# Shaping a nanobody against a FixG immunoglobulin-like domain

The target is a FixG C-terminal immunoglobulin-like domain-containing protein from an unclassified Hoeflea, and the sequence used may be just one domain of it. The binding site consists of beta strands and a short loop, with a mix of hydrophobic, polar and positively charged side chains.

Target sequence: MNYLTIDNTGANTAEIEIQTGDSTVQHYINPEKSYETGQGYLFTLRSAEGGDLTVDISNTSEQLIHHVYIASASVTRRQRALMPGQRRTVRINGDDRFVLLPVGSREE

The binder is a 120-residue nanobody, which starts as: EVQLVESGGGLVQPGGSLRLSCTTSTSLSRLFYVGWYRQAPGKQRELVASIFRGGVTDYADSMKGRFTISRDNARNTVFLEMNNLTTEDTAVYYCNAHDLYSDDEDDGYWGQGTQVTVSS

Backbone model:
Amino acid sequence: MNYLTIDNTGANTAEIEIQTGDSTVQHYINPEKSYETGQGYLFTLRSAEGGDLTVDISNTSEQLIHHVYIASASVTRRQRALMPGQRRTVRINGDDRFVLLPVGSREE
Amino acid sequence: EVQLVESGGGLVQPGGSLRLSCTTSTSLSRLFYVGWYRQAPGKQRELVASIFRGGVTDYADSMKGRFTISRDNARNTVFLEMNNLTTEDTAVYYCNAHDLYSDDEDDGYWGQGTQVTVSS
Repeated sequence: MNYLTIDNTGANTAEIEIQTGDSTVQHYINPEKSYETGQGYLFTLRSAEGGDLTVDISNTSEQLIHHVYIASASVTRRQRALMPGQRRTVRINGDDRFVLLPVGSREE
Repeated sequence: EVQLVESGGGLVQPGGSLRLSCTTSTSLSRLFYVGWYRQAPGKQRELVASIFRGGVTDYADSMKGRFTISRDNARNTVFLEMNNLTTEDTAVYYCNAHDLYSDDEDDGYWGQGTQVTVSS
């Protein structure tokens, strides 16, 4: 049910894109709003209009590990994974994408 | 340590096609991410296309419709198919990969690059 909870604590609207199998779902998260996601294969968070983002991201799953990357125009950089139950404040500039890839223990 | 070897570059006429290969020293199932970047003389390195574990792909906007990233797990190889090439595609193309099991923050592993030259 619950993969991630995203709280937009910054001044700019975030867009989360979720790969859900054959399709992709997009959702906007306005300042001071939150969004809870269900199942997805890949989660991409970006600035909807180019301003910097500050968000709190919680891995609300019981078992999934979210492997985390920041993808810029010139490099994709690994970040520390977000373990079940962990919460992290993330700042990304308006040109970057914050990418989360959930991996279940049974898929390893 | 993962080693990446790019191949398939060369000289091609405008409008032509090339397929680049990135062969990895480990099984692709151990990689979360493989991406192609390019750097032209005097320009910053830029993302071309990437493929994540599970098959999800991402493309730079300027590459959409012309380039295709794919993989062959049996051969430990990720491909970049490039079509309708122009002189603006002339660059060194680099393969980049991230290991599934590393805990470290890093920029991943990089190959040595392969030169693509588009010229009449």

All structures here are predicted, and every effect on binding is a computational judgment of the modelled interface, not a measurement. Residues are numbered sequentially along each chain, without an antibody numbering scheme. Swaps are always in the binder, and each trial is built on and compared with the best design so far.

## 1. Arg53→Met/Asp106→Val

Arg53 in CDR2 grazes the target's Leu101, Val103 and Glu108, while Asp106 in CDR3 forms a salt bridge and a backbone hydrogen bond with target Arg78. What happens when both charges go?

The variant ranks about level, and the starting design stays. Met53 still brushes the two hydrophobic residues, but Val106 hardly reaches Arg78, which suggests that this salt bridge is dispensable.

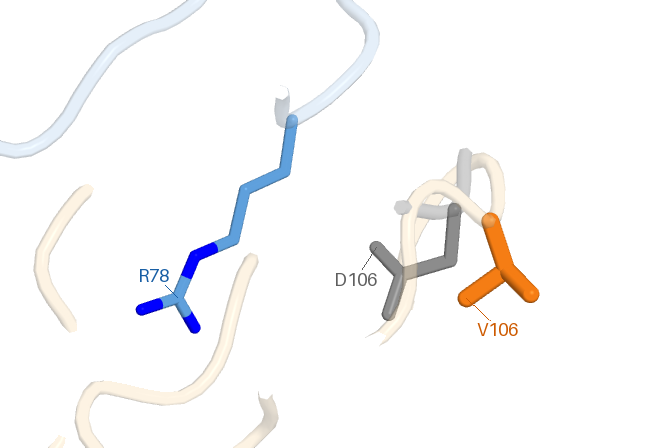
Asp106→Val beside target Arg78, with the old side chain in gray, the new one in orange and target residues in blue. Only one of the repeated predictions is pictured each time, with dashes for its possible hydrogen bonds; the text goes by what most predictions agree on, which may be fewer bonds.

## 2. Asp103→Ser/Glu105→Pro

In CDR3, Asp103 only skims target Arg80, and Glu105 rests against target Gln79. How does the loop fare without these two acids?

The pair is expected to help and is carried forward. Neither new residue holds a steady contact, and binder His98 stops leaning on target Arg78, so contacts do not explain the gain. Proline may restrain the loop, or less crowding of negative charge may suit it.

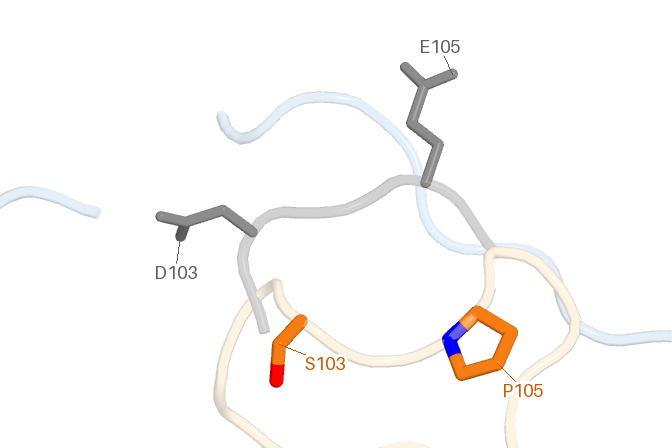
Glu105→Pro and Asp103→Ser, with the old binder laid onto the new pose and no target residue close enough to draw.

## 3. Arg53→Ser/Pro105→Glu

Arg53 lightly touches target Leu101, and Pro105 has no lasting contact. What does a small residue at 53 do alongside the original glutamate at 105?

The variant ranks far lower, and no reliable binding pose emerges. Such sparse contacts cannot account for that. Position 53 may need a larger side chain, or the proline may support CDR3.

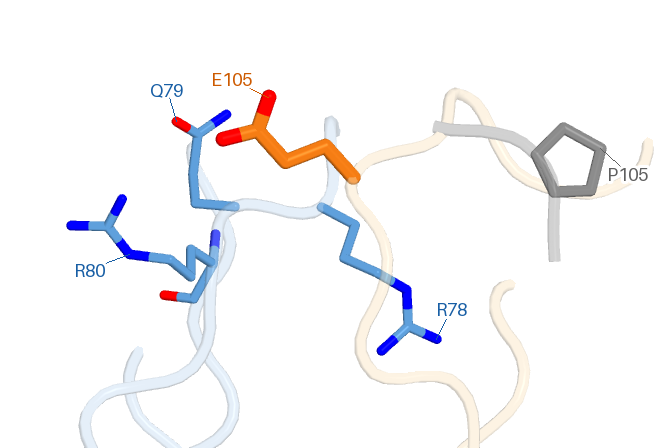
Pro105→Glu near target Arg78, Gln79 and Arg80, with the variant laid onto the earlier design's pose.

## 4. Tyr101→Trp/Asp107→Gln

Binder Tyr101 just reaches target Arg78. Asp107, salt-bridged to target Arg77 in the starting design, now only grazes that residue and target Val75 and Thr76. How do a larger ring and a neutral amide fit?

They are predicted to impair binding severely, and the nanobody can no longer be placed with confidence. Losing an acid near the target's arginines is one plausible cause, and the bulk of tryptophan is another.

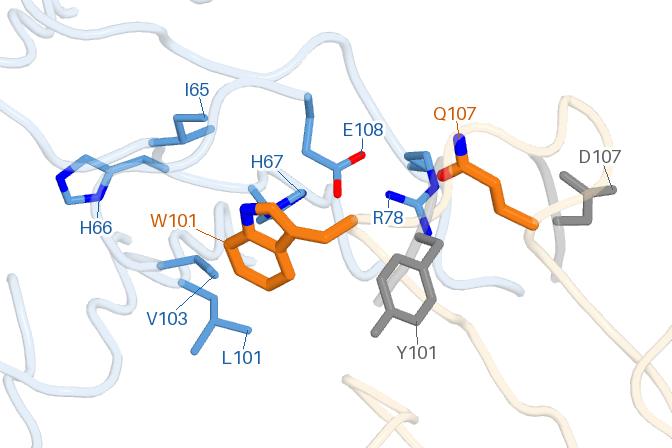
Tyr101→Trp and Asp107→Gln laid onto the earlier design's pose, with target residues including His67, Arg78, Leu101 and Val103.

## 5. Phe52→Trp/Gly54→Pro

In CDR2, Phe52 lies against the target's Leu42 and Val99, and the backbone of Gly54 hydrogen-bonds to target Gln19. What comes of a broader ring and a stiffer turn?

This design scores far above the best design so far and replaces it. Trp52 keeps both contacts and adds the target's Tyr69, Thr76 and Leu101. Pro54 trades the hydrogen bond for contact with target Tyr41 and Leu42, while binder Asp99 loses a backbone bond to target Arg78. Fuller coverage of a largely hydrophobic patch probably explains the gain, though the credit cannot be divided.

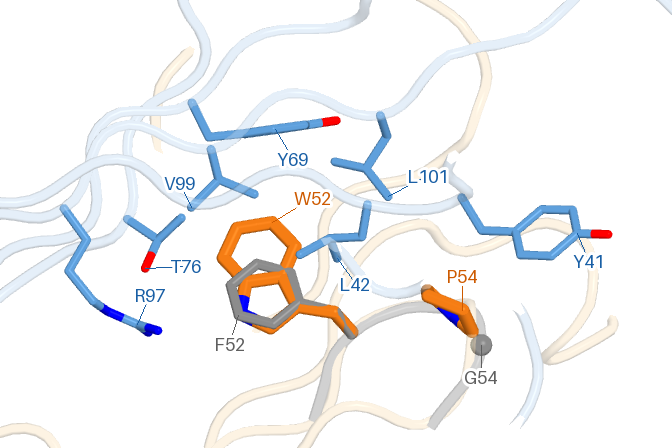
Phe52→Trp and Gly54→Pro among target residues including Tyr41, Leu42, Tyr69, Thr76, Val99 and Leu101.

## 6. Trp52→Leu/Asp107→Val

Trp52 now spans that patch, and Asp107 sits loosely by target residues Val75 to Arg77. Can branched hydrophobic side chains do these jobs?

The swaps are expected to hurt badly, and the prediction settles on no convincing pose. Leucine probably covers too little of the patch, but the acid at 107 is gone too, so either could be responsible.

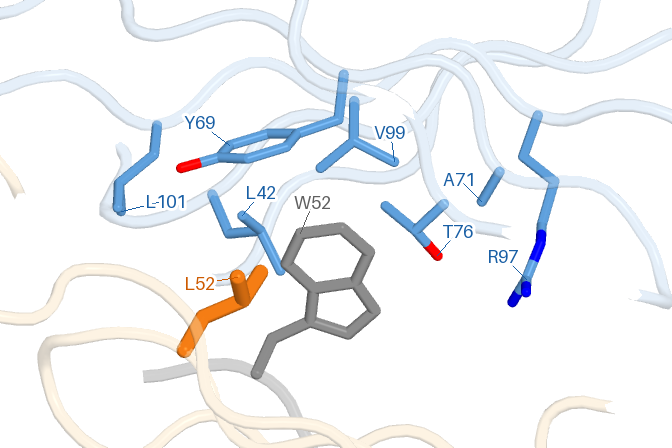
Trp52→Leu with target residues including Leu42, Tyr69, Thr76, Val99 and Leu101.

## 7. Phe32→Asp/Asp104→Pro

Phe32 in CDR1 nestles against the target's His67, Tyr69, Leu101 and Val103, and the backbone of Asp104 bonds to target Arg78. What follows when an acid replaces the ring and CDR3 gains another proline?

The pair is predicted to stabilize the complex and joins the best design so far. Asp32 hydrogen-bonds to His67 and Tyr69 and forms a salt bridge with Arg78, while Pro104 makes no steady contact. Binder Leu100 now bonds through its backbone to His67 and touches Val103, and binder Asp99 regains its bond to Arg78, although Trp52 lets go of Leu101. A carboxylate seems to suit this cluster of hydrogen-bond donors, but the proline may also contribute.

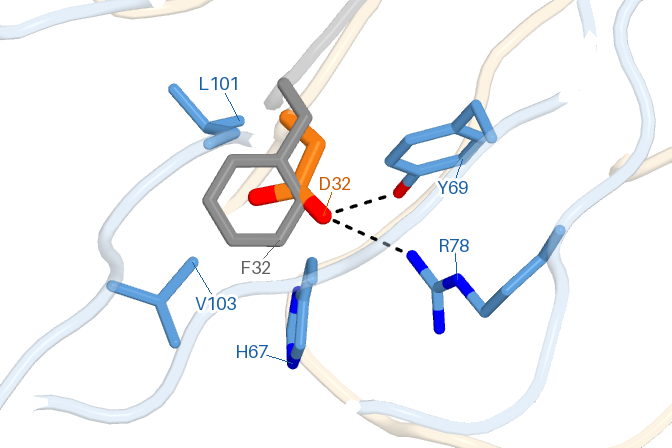
Phe32→Asp with target His67, Tyr69, Arg78, Leu101 and Val103.

## 8. Asp32→Gly/Leu100→Phe

Asp32 links the target's His67, Tyr69 and Arg78, and Leu100 contacts target His67 and Val103. Can a ring at 100 stand in for the side chain at 32?

The variant scores below the best design so far. Phe100 leans on target His67 and Leu101, but Gly32 holds nothing, and Pro54 slips off target Tyr41 and Leu101. New bonds from binder Ser102 and Asp106 to Arg78 apparently do not make up for these losses.

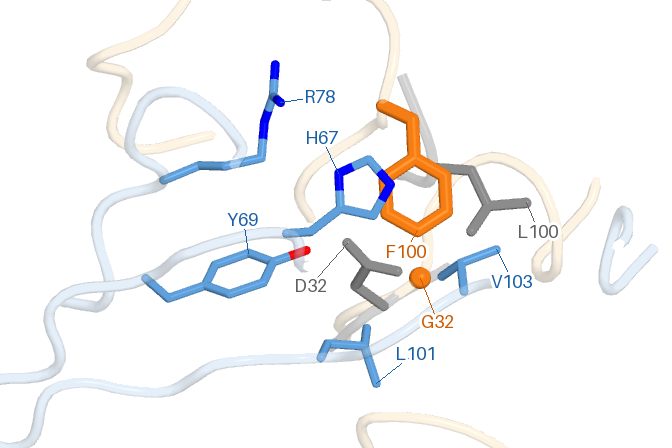
Leu100→Phe and Asp32→Gly near target His67, Tyr69, Arg78, Leu101 and Val103.

## 9. Pro54→Arg/Ser103→Gly

Pro54 sits against the target's Tyr41 and Leu101, and Ser103 brushes target Arg78. What do two more flexible residues bring?

They are predicted to destabilize the complex sharply, and the pose shifts. Arg54 keeps Tyr41 and reaches target Ser105, and Gly103 makes a backbone bond to Arg78. Asp32 gains a salt bridge to target Arg106 but loses its hydrogen bonds to target His67 and Tyr69. The compact proline may have helped keep the binder aligned.

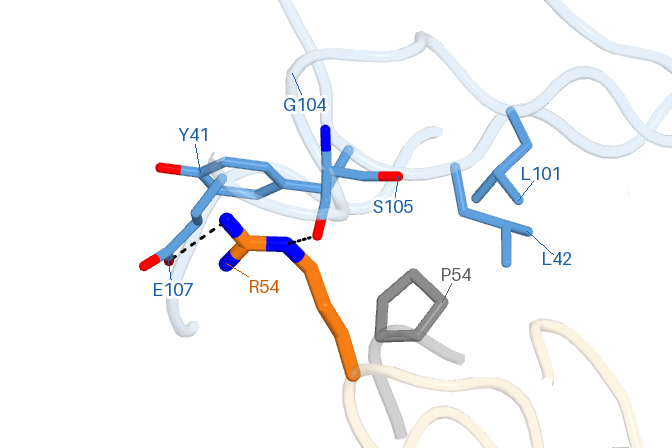
Pro54→Arg with target residues including Tyr41, Leu42, Leu101 and Ser105.

## 10. Tyr101→Glu/Asp106→Gln

Binder Tyr101 has only a glancing contact with target Arg78, and Asp106 pairs with it backbone to backbone. Does it matter which position carries the charge?

The ranking hardly moves, so the best design so far stands. Both new residues bond to Arg78 through their backbones and Gln106 touches target Arg77, while binder Leu100 loses its bond to target His67. Backbone bonds need no particular side chain, which may explain the tolerance.

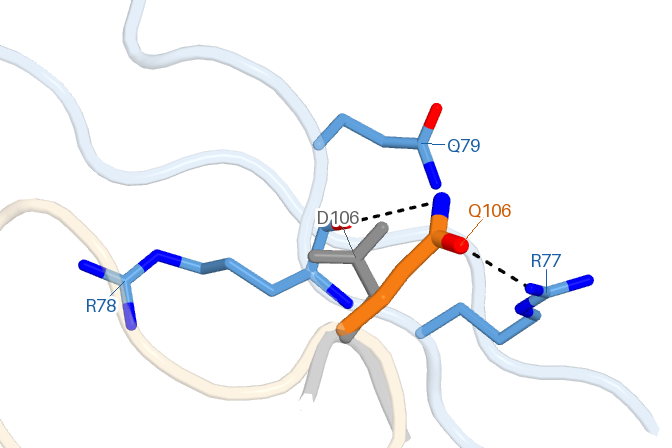
Asp106→Gln beside target Arg77, Arg78 and Gln79.

## 11. Trp52→Ala/Asp106→Val

Trp52 covers the target's Leu42, Tyr69, Thr76 and Val99, and Asp106 has its backbone bond to target Arg78. How do alanine and valine compare?

They rank much lower, with no dependable pose. Val106 was tolerated in trial 1, albeit in an earlier design, so the likelier cause is the gap left by removing the ring at 52.

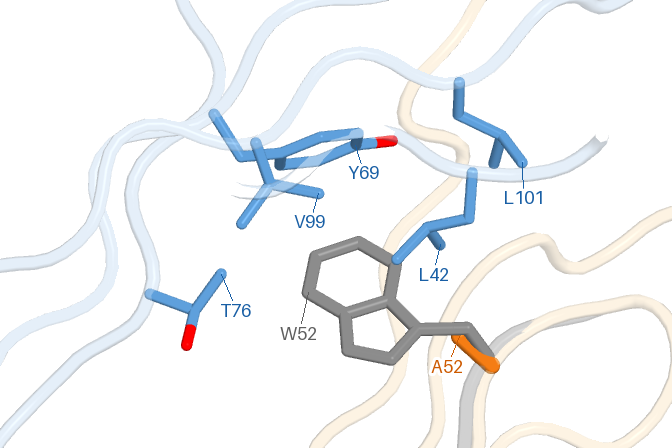
Trp52→Ala laid onto the earlier design's pose, with target Leu42, Tyr69, Thr76, Val99 and Leu101.

## 12. Trp52→Tyr/Asp107→Tyr

Trp52 occupies the same patch, while Asp107 now lies against target Val75 and forms a salt bridge with target Arg77. Will tyrosine serve at both?

The change is expected to hurt substantially. Tyr52 misses target Thr76, and Tyr107 keeps its neighbors but cannot form the salt bridge. Binder His98 and Leu100 also shed contacts. The smaller ring and the missing charge are both plausible causes.

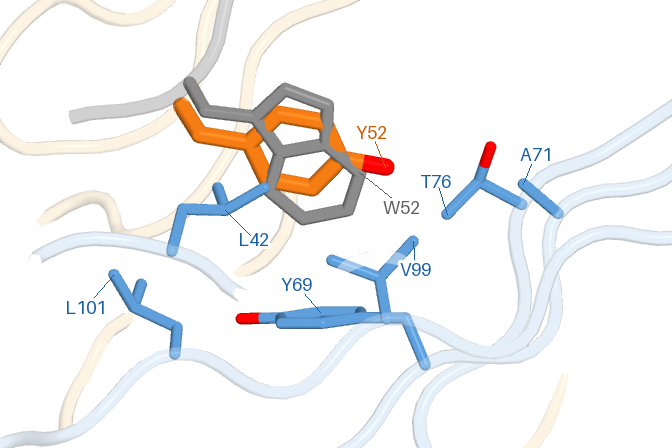
Trp52→Tyr with target residues including Leu42, Tyr69, Thr76, Val99 and Leu101.

## 13. Arg53→Tyr/Tyr101→His

Arg53 hydrogen-bonds to the backbone of target Pro102, and binder Tyr101 skims target Arg78. What do new rings offer here?

Binding is predicted to stay much the same, and neither swap is kept. Tyr53 meets target Arg106, as do binder Leu31, Asp32 and Leu100, and His101 hydrogen-bonds to target Glu108. These partners lie near the end of the target chain, which may be too mobile to provide a firm hold.

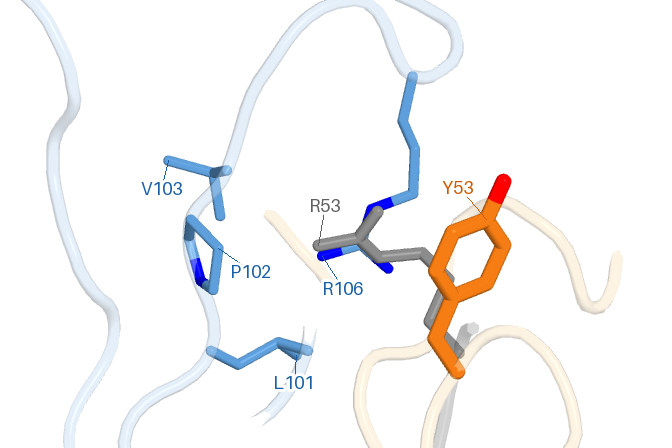
Arg53→Tyr with target Leu101, Pro102, Val103 and Arg106.

## 14. Asp32→Phe/Trp52→Phe

Asp32 bonds to the target's His67, Tyr69 and Arg78, and Trp52 reaches from target Leu42 to Thr76. What if both return to phenylalanine while the prolines remain?

The variant scores far below the best design so far. Phe32 touches only target Leu101, Phe52 falls short of Thr76, and CDR3 contacts rearrange. The prolines alone evidently cannot sustain the earlier gains, so at least one of Asp32 and Trp52 matters.

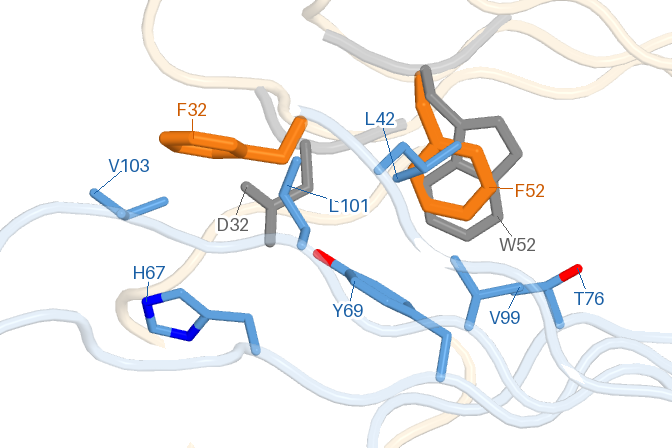
Trp52→Phe and Asp32→Phe with target residues including Leu42, His67, Tyr69, Thr76 and Leu101.

## 15. Asp58→Glu/Ser102→Val

Asp58 in CDR2 forms a salt bridge with target Arg97, and Ser102 grazes target Arg78. What changes with slightly larger side chains?

The predicted effect is negligible, and the design is left as it was. Glu58 preserves the bridge, and Val102 adds a backbone bond to Arg78 as binder Leu100 loses one to target His67. Both positions seem to have room to spare.

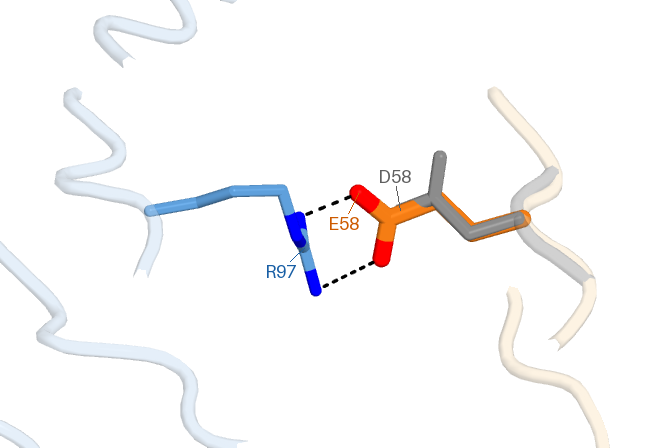
Asp58→Glu beside target Arg97.

## 16. Asp58→Thr/Asp106→Thr

Asp58 pairs with target Arg97 through its charge, and Asp106 with target Arg78 through its backbone. Can threonine replace them?

The variant ranks about the same and is not carried forward. Thr106 retains the backbone bond, but Thr58 has no steady contact. The Arg97 salt bridge therefore seems to add little, perhaps because water competes for it.

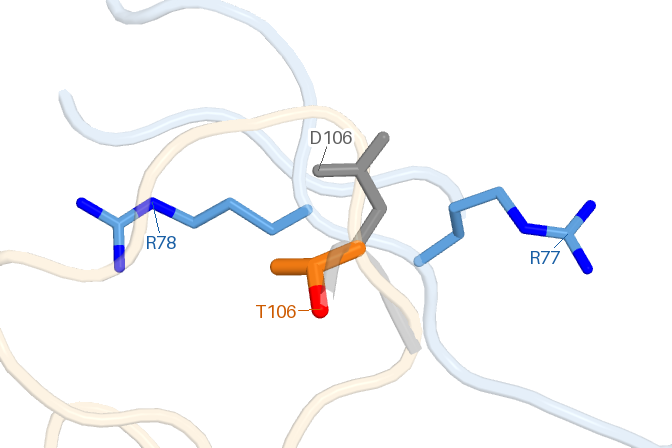
Asp106→Thr beside target Arg77 and Arg78.

## 17. Tyr33→Phe/Val56→Ile

Tyr33 in CDR1 touches and hydrogen-bonds to target Thr76, and Val56 in CDR2 rests on target Gln19 and Leu42. What does a more hydrophobic pair do?

It scores roughly even, leaving the best design so far in place. Both residues keep their neighbors, though the hydrogen bond disappears and binder Leu100 loses its contacts. The hydroxyl appears optional, and the extra carbon finds no new partner.

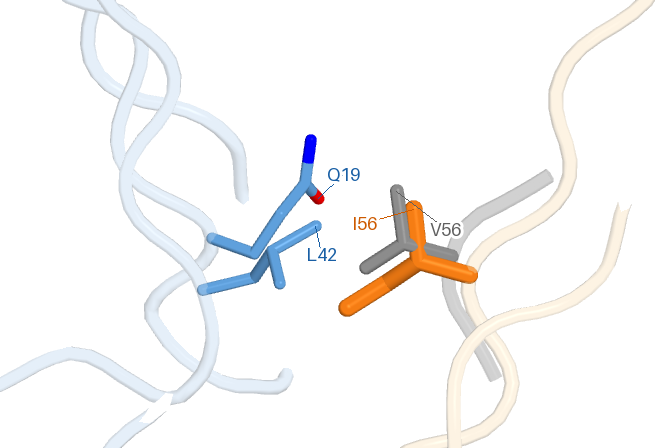
Val56→Ile against target Gln19 and Leu42.

## What this target wants

The overall best design comes from trial 7: EVQLVESGGGLVQPGGSLRLSCTTSTSLSRLDYVGWYRQAPGKQRELVASIWRPGVTDYADSMKGRFTISRDNARNTVFLEMNNLTTEDTAVYYCNAHDLYSSPPDDGYWGQGTQVTVSS

It carries Phe32→Asp/Phe52→Trp/Gly54→Pro/Asp103→Ser/Asp104→Pro/Glu105→Pro and ranks far above the start, with a confidently predicted interface.

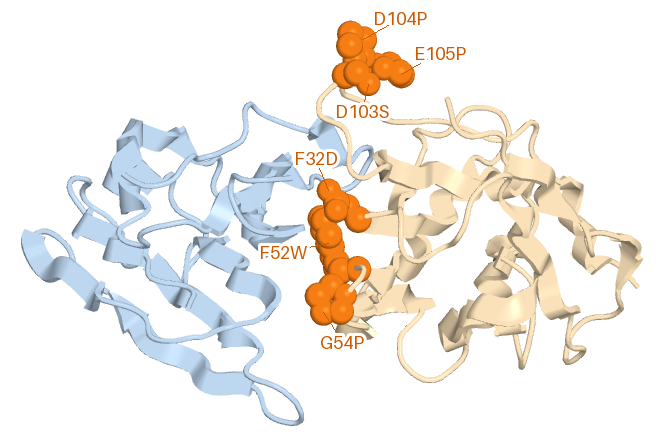
The whole final complex, with the target in pale blue, the binder in pale orange and side chains that differ from the start as orange spheres.

The predictions favor tryptophan at binder position 52, across the target's Leu42, Tyr69, Thr76 and Val99, with a compact proline at 54 against target Tyr41 and Leu101. They also favor aspartate at 32, facing target His67, Tyr69 and Arg78, and at 107, beside target Arg77. Prolines at 104 and 105 are compatible with the modelled interface without contacting the target. Because swaps came in pairs, these preferences are inferences.

Binder Tyr37, Arg45, Leu47 and His98 hold target residues Ala73 to Thr76, largely through hydrogen bonds to the target's backbone, but none was varied. Positions 33, 56, 58, 102 and 106 tolerate some change with no predicted gain.

The predictions argue against shrinking the ring at 52, removing the acid at 32 or 107, or trading the prolines at 54 and 105 for long, flexible side chains. Extra contacts near the target's chain end bring no predicted benefit in these trials.